User: An arginine stands out among the glutamates of one target helix. What protein is this site on, and what is the binder?

Target: MQIQRQNLYTKVIELLNQARQNVTQTINNAMATAYFEIGRMIIEEEQQGKERAEYGKQILNELSERLVVELGKGFSKRNLEQMRQFYLTYSIAQTVSAQFKLTWSHYLKLMRIKDLNERNFYEIEALKNNWSLRELQRQYDSALYTRLTLSKNKKEILSRCM

Starting nanobody: DVQLVESGGGLVHPGGSLRLSCAASGRTSRTYMMGWFRQAPGKDREFVAAIWFSRDYTYYADSVQGRFTISRDNDKNSVYLQMNSLKPEDTAVYYCAADERRSSPVIGRVNYYWGRGTQVTVSS

Modelled complex:
Amino acid sequence: MQIQRQNLYTKVIELLNQARQNVTQTINNAMATAYFEIGRMIIEEEQQGKERAEYGKQILNELSERLVVELGKGFSKRNLEQMRQFYLTYSIAQTVSAQFKLTWSHYLKLMRIKDLNERNFYEIEALKNNWSLRELQRQYDSALYTRLTLSKNKKEILSRCM
Amino acid sequence: DVQLVESGGGLVHPGGSLRLSCAASGRTSRTYMMGWFRQAPGKDREFVAAIWFSRDYTYYADSVQGRFTISRDNDKNSVYLQMNSLKPEDTAVYYCAADERRSSPVIGRVNYYWGRGTQVTVSS
Repeated sequence: MQIQRQNLYTKVIELLNQARQNVTQTINNAMATAYFEIGRMIIEEEQQGKERAEYGKQILNELSERLVVELGKGFSKRNLEQMRQFYLTYSIAQTVSAQFKLTWSHYLKLMRIKDLNERNFYEIEALKNNWSLRELQRQYDSALYTRLTLSKNKKEILSRCM
Repeated sequence: DVQLVESGGGLVHPGGSLRLSCAASGRTSRTYMMGWFRQAPGKDREFVAAIWFSRDYTYYADSVQGRFTISRDNDKNSVYLQMNSLKPEDTAVYYCAADERRSSPVIGRVNYYWGRGTQVTVSS
């Protein structure tokens, strides 16, 4: 009967781990979605200020000042600029997911990747393998995408010669 | 409502050039971004290029970077895609897309206005 208790313990642990993972992914999606929409609002507001040359610069300074007072350090001018870039980068990336399942810190690193296919590759692999931010950085620094791309090209060249 | 009409498609030999146009009409004052997507037979629609009107920021798919140039005409509500060094894999229906300013936030949605498309065929 001890085997039956081990099955119970395993099932309970799996249930609790799944629940914790679901909470984490829900929080990630809510926060990244909010940052995406802030980025969109910044872009929309910059277009409205067409009559004043410095309107866009003033918006970010004023928004940062107000948000830092109300919500804390996470809303520096630099972070707002990154939210703007997040919107620009991901408003067109519809092929990966309708939801943002990674942390903001993951997306900050992913946004530095200029190539759309390379960025999507690392996002997919980070989701699939549950990579931490540190593991994402390690895999990027080791040029995993470039190595796999070269392997694909070599296989394509060899198949043509056959 | 925004209406988008693409033009400039056609048949061209590999290495050739085409210039696509997208004319926007209707309620265009709320449009802040326009772009191009394409769909080859049996494939999903994929992103090609986009331009945001606030600073004329542009963004390109890696498959077209350096060969295609997106631009716009401020006076005519038109967006252009100059396609150079065309390859057979560029063969697709090219769709113009537009996004517009919203009166309230829409979280978790990406809804473009779409044109009807223009065929581009690159073939010897």

Model: The target is a bacterial YhcG N-terminal domain-containing protein, and that arginine is its R40. Numbering runs sequentially along each chain, rather than by an antibody scheme. All structures and binding effects here are computed, so they may be mistaken.

User: The best design so far is the reference, and swaps are always in the binder. Suppose we make V106P in CDR3, where valine grazes target E37. Would that be an upgrade?

Model: No, the prediction is more of a wash. Proline brushes target E37 and R40, probably too lightly to matter.

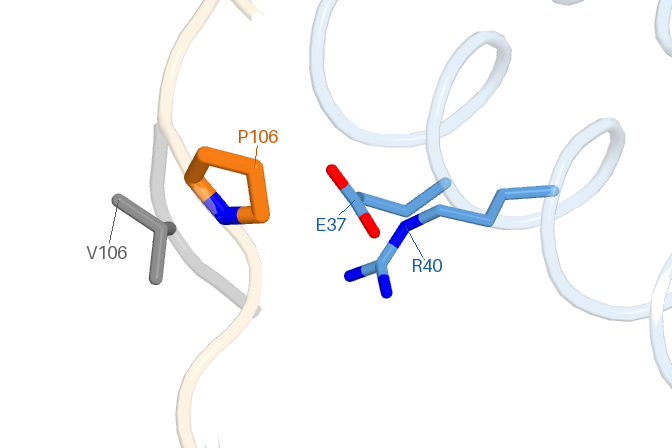
V106P near target E37 and R40, with the old binder overlaid on the new pose: old side chain gray, new orange, target residues blue. Each close-up shows one of several predicted models, with close polar atoms joined by dashes; the discussion ignores those that don't recur across predictions.

User: Y57 in CDR2 rests against target L88. Does Y57L reduce binding?

Model: No, predicted binding holds. Leucine only skims target R84, but binder Y32 gains a hydrogen bond to target R40, and other new contacts may also compensate.

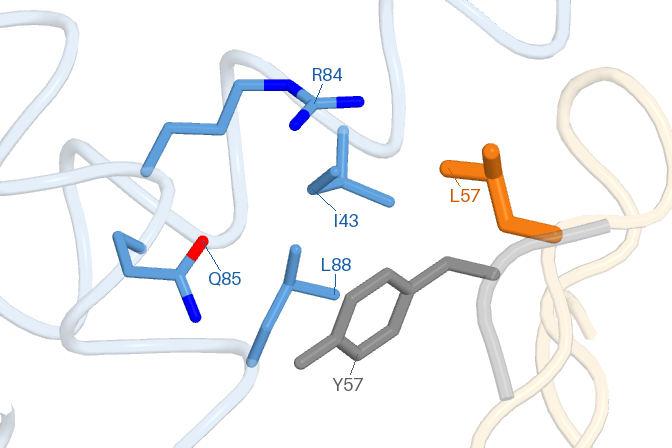
Y57L with target I43, R84, Q85 and L88.

User: F53, also in CDR2, lightly touches target Q47. Is binding lower or higher after F53L?

Model: Much lower, as predicted, and the model cannot place the binder reliably. So faint a contact doesn't explain that; perhaps the ring supports the loop's shape.

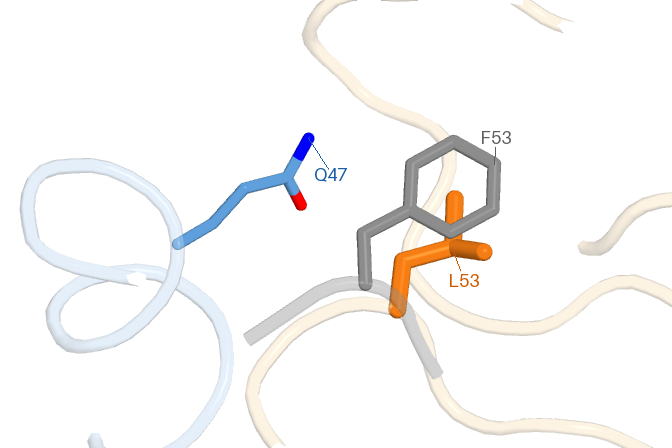
F53L with target Q47.

User: In CDR1, the backbone of T31 hydrogen-bonds to target Q47. Does T31L outperform the reference?

Model: No, it is predicted to underperform, with no dependable pose. Leucine keeps the same backbone atoms, so the cause may be a change in how the loop sits.

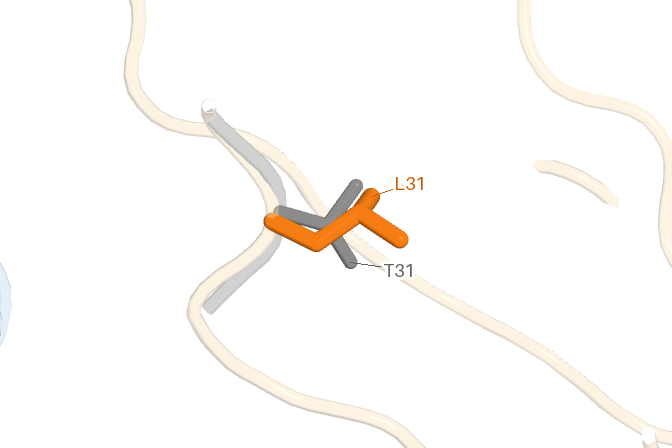
T31L, with no target residue close enough to draw.

User: T58 in CDR2 has no consistent contact with the target. Following T58I, how does the binder compare?

Model: It is predicted to bind better and becomes the reference. Isoleucine makes no consistent contact either, though binder V110 now leans on target F36. Any benefit is presumably indirect.

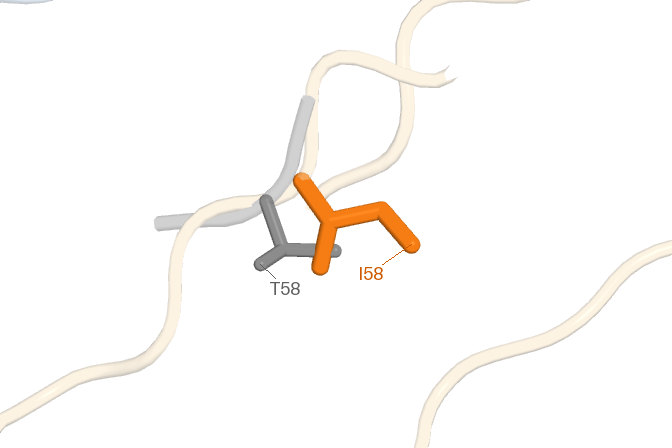
T58I, with no target residue within drawing range.

User: D99 in CDR3 forms a salt bridge with target R40 and a hydrogen bond with target Y87. Would D99N be an upgrade?

Model: No, a large predicted downgrade, leaving the pose uncertain. Asparagine is similar in shape but neutral, which suggests that the negative charge matters beside that arginine.

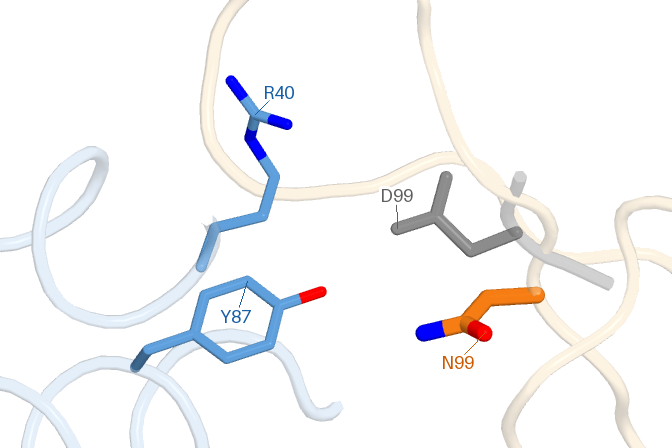
D99N with target R40 and Y87.

User: In this reference, F53 lies against target Q47. Does F53Y reduce binding?

Model: No, binding holds in the prediction. Tyrosine meets target E51 and hydrogen-bonds to target Q47 through its backbone. Binder S54 also gains bonds to that glutamine, while T31 and Y32 each lose a hydrogen bond, so the changes may cancel. Unlike leucine, tyrosine preserves the ring.

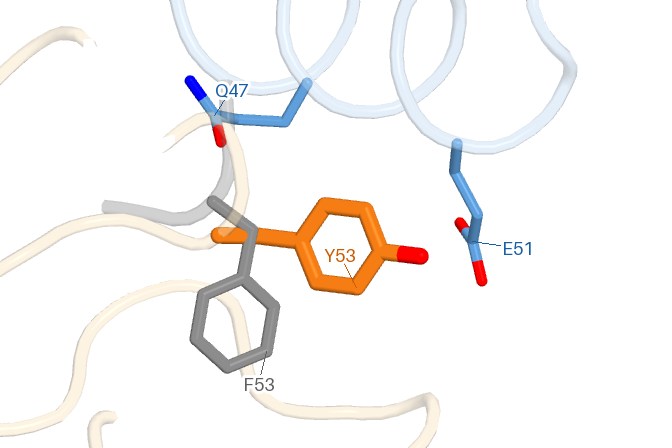
F53Y with target Q47 and E51.

User: Y112 in CDR3 hydrogen-bonds to the backbone of target S91. Is binding lower or higher after Y112R?

Model: Predicted binding is far lower, and no convincing pose emerges. Arginine can donate hydrogen bonds too, but a flexible, charged chain is probably a poor substitute for a hydroxyl held on a rigid ring.

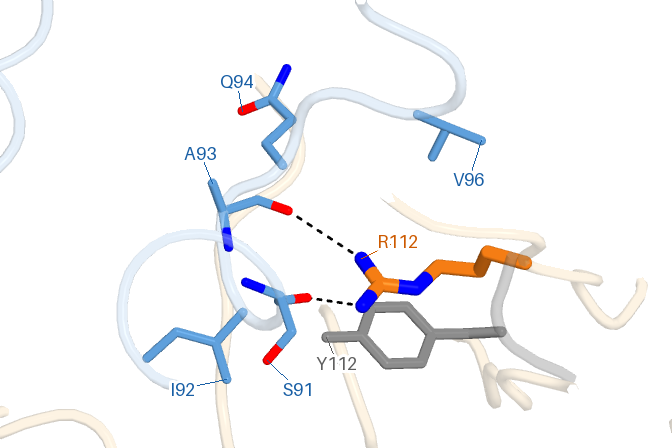
Y112R with target S91, I92, A93, Q94 and V96.

User: R101 in CDR3 lies along target E44 and Q48. Does R101Y outperform the reference?

Model: No, it underperforms badly in the prediction. Tyrosine touches the same pair, while binder R109 loses contact with target A98. Removing a positive charge beside a glutamate plausibly contributes.

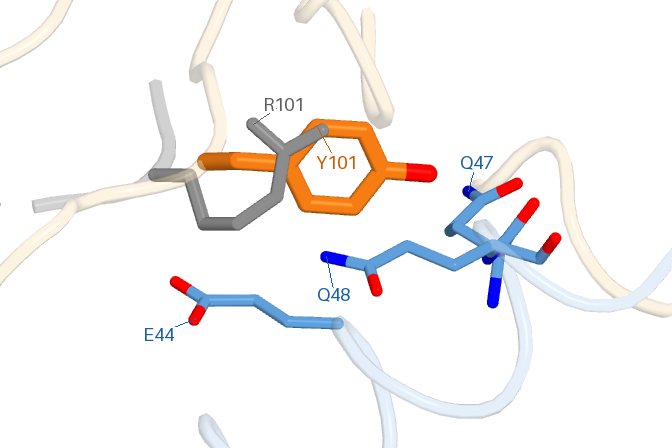
R101Y with target E44, Q47 and Q48.

User: R109, in the same loop, hydrogen-bonds to the backbone of target S97 and touches target A98. How does the binder compare following R109S?

Model: It is expected to bind better, so this is the new reference. The serine's backbone hydrogen-bonds to target R40, and binder I107 and G108 engage target E37. Binder S54 picks up a backbone bond to target Q47 as T31 loses its own. A small, neutral side chain may let CDR3 settle against the helix bearing that arginine.

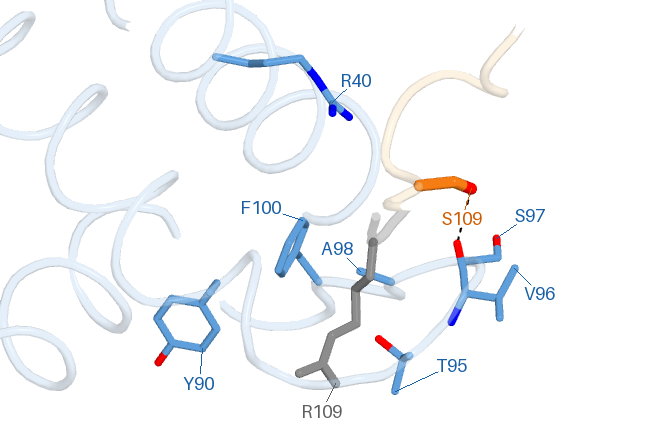
R109S with target R40, Y90, T95, V96, S97, A98 and F100.

User: R101 now rests on target E44. Suppose we swap in lysine, R101K. Is that an upgrade?

Model: No, a predicted downgrade. Lysine keeps that contact and binder D99 gains a salt bridge with target R40, but binder G108 loses its backbone bond with target A98. Charge alone seems insufficient in this setting.

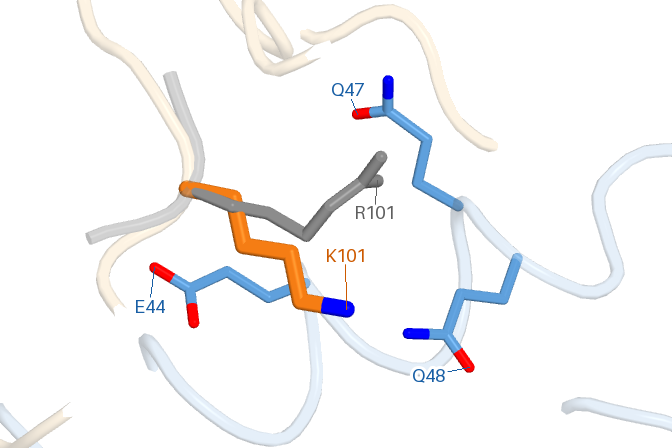
R101K with target E44, Q47 and Q48.

User: Y57 currently sits against target I43 and L88. Does Y57M reduce binding?

Model: Yes, the model says it does. Methionine touches target R84 and L88, and binder S54 loses contact with target E46. That loss may matter, though the contacts don't clearly explain why methionine fares worse than leucine did.

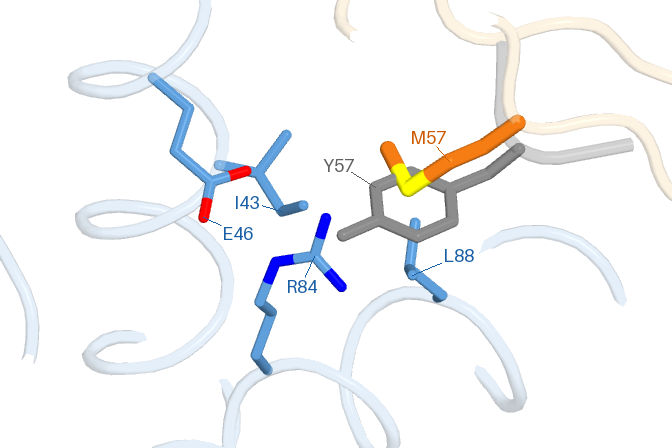
Y57M with target I43, E46, R84 and L88.

User: T31 is only just in touch with target Q47 here. Is binding lower or higher after T31A?

Model: Far lower, by prediction. Alanine's backbone hydrogen-bonds to that glutamine, but binder Y32 loses its bond to target Y87. Since both larger and smaller replacements suffer, threonine may help position CDR1.

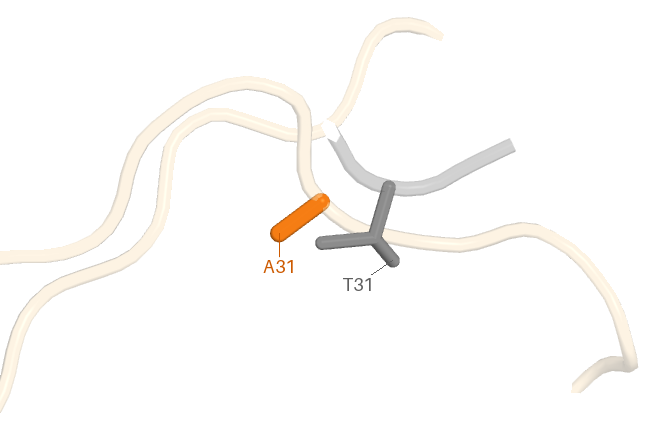
T31A, with no target residue near enough to show.

User: What about Y57D, replacing the tyrosine that lies on target I43 and L88? Does it outperform the reference?

Model: Yes, it outperforms in the prediction and becomes the reference. Aspartate still touches target L88 and forms a salt bridge with target R84. Binder S54 trades target Q47 for hydrogen bonds to E46 and R84, and binder R55 gains a salt bridge with target E81. A negative charge, which neither leucine nor methionine offers, likely organizes this polar cluster.

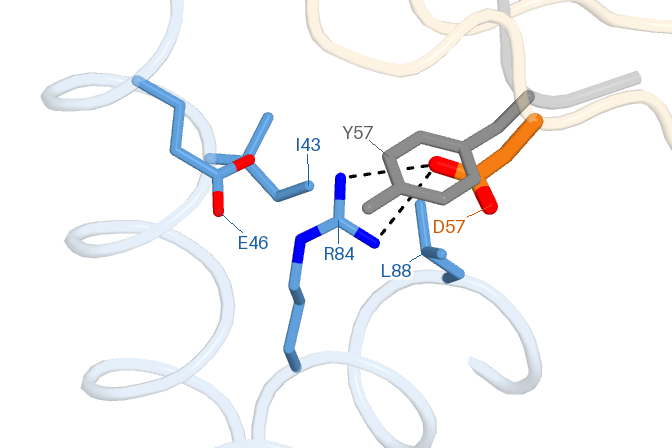
Y57D with target I43, E46, R84 and L88.

User: On this background, R101 touches target E44 and hydrogen-bonds to target Q48. Following R101K, how does the binder compare?

Model: It is predicted to bind comparably, so the reference stays. Lysine retains only the contact with target E44. The same swap was harmful earlier, so its cost appears to depend on the rest of the interface.

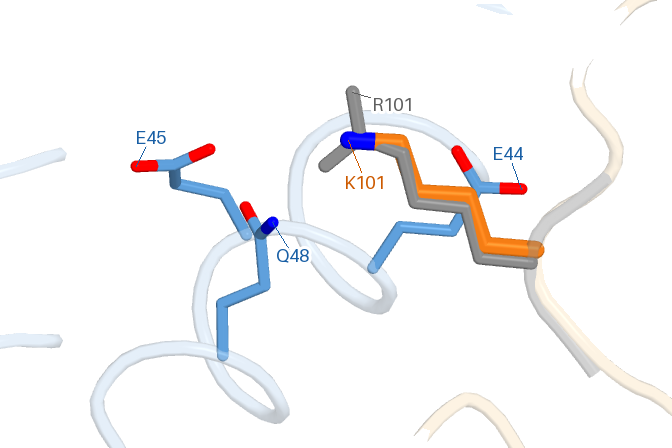
R101K with target E44, E45 and Q48.

User: Which design is best overall?

Model: The one carrying T58I+R109S+Y57D, which has a confidently modelled interface and is predicted to bind far better than the start.

Final sequence: DVQLVESGGGLVHPGGSLRLSCAASGRTSRTYMMGWFRQAPGKDREFVAAIWFSRDDIYYADSVQGRFTISRDNDKNSVYLQMNSLKPEDTAVYYCAADERRSSPVIGSVNYYWGRGTQVTVSS

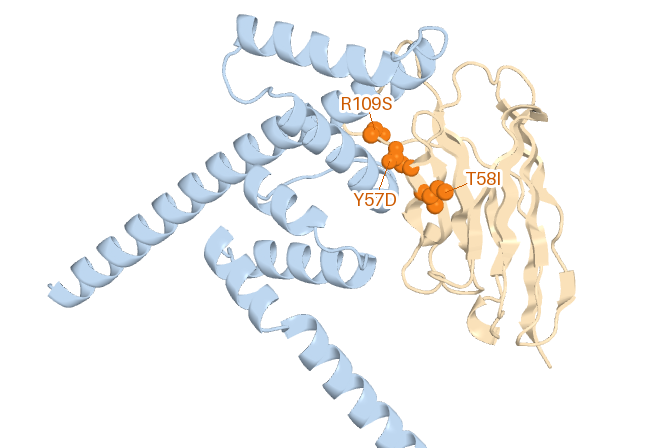
The final complex, target pale blue and binder pale orange, with side chains that differ from the start as orange spheres.

User: What does this target want from a binder?

Model: The predictions favor a hydrophobic patch with polar contacts around it. Binder F47, W52 and Y59 cover target I92, the latter two also reaching L88, and V110 meets target F36, although no round varies these positions.

In CDR2, they favor aspartate at 57 facing target R84, an aromatic ring at 53 and isoleucine at 58. In CDR3, they favor aspartate at 99, serine at 109 near target R40, tyrosine at 112 for the backbone of target S91, and a positive side chain at 101 beside target E44, most reliably arginine. In CDR1, they favor threonine at 31, next to the Y32 that bonds to target Y87.

They argue against neutralizing binder D99, putting tyrosine at 101, arginine at 112 or methionine at 57, and treating lightly touching residues such as T31 and F53 as free to change.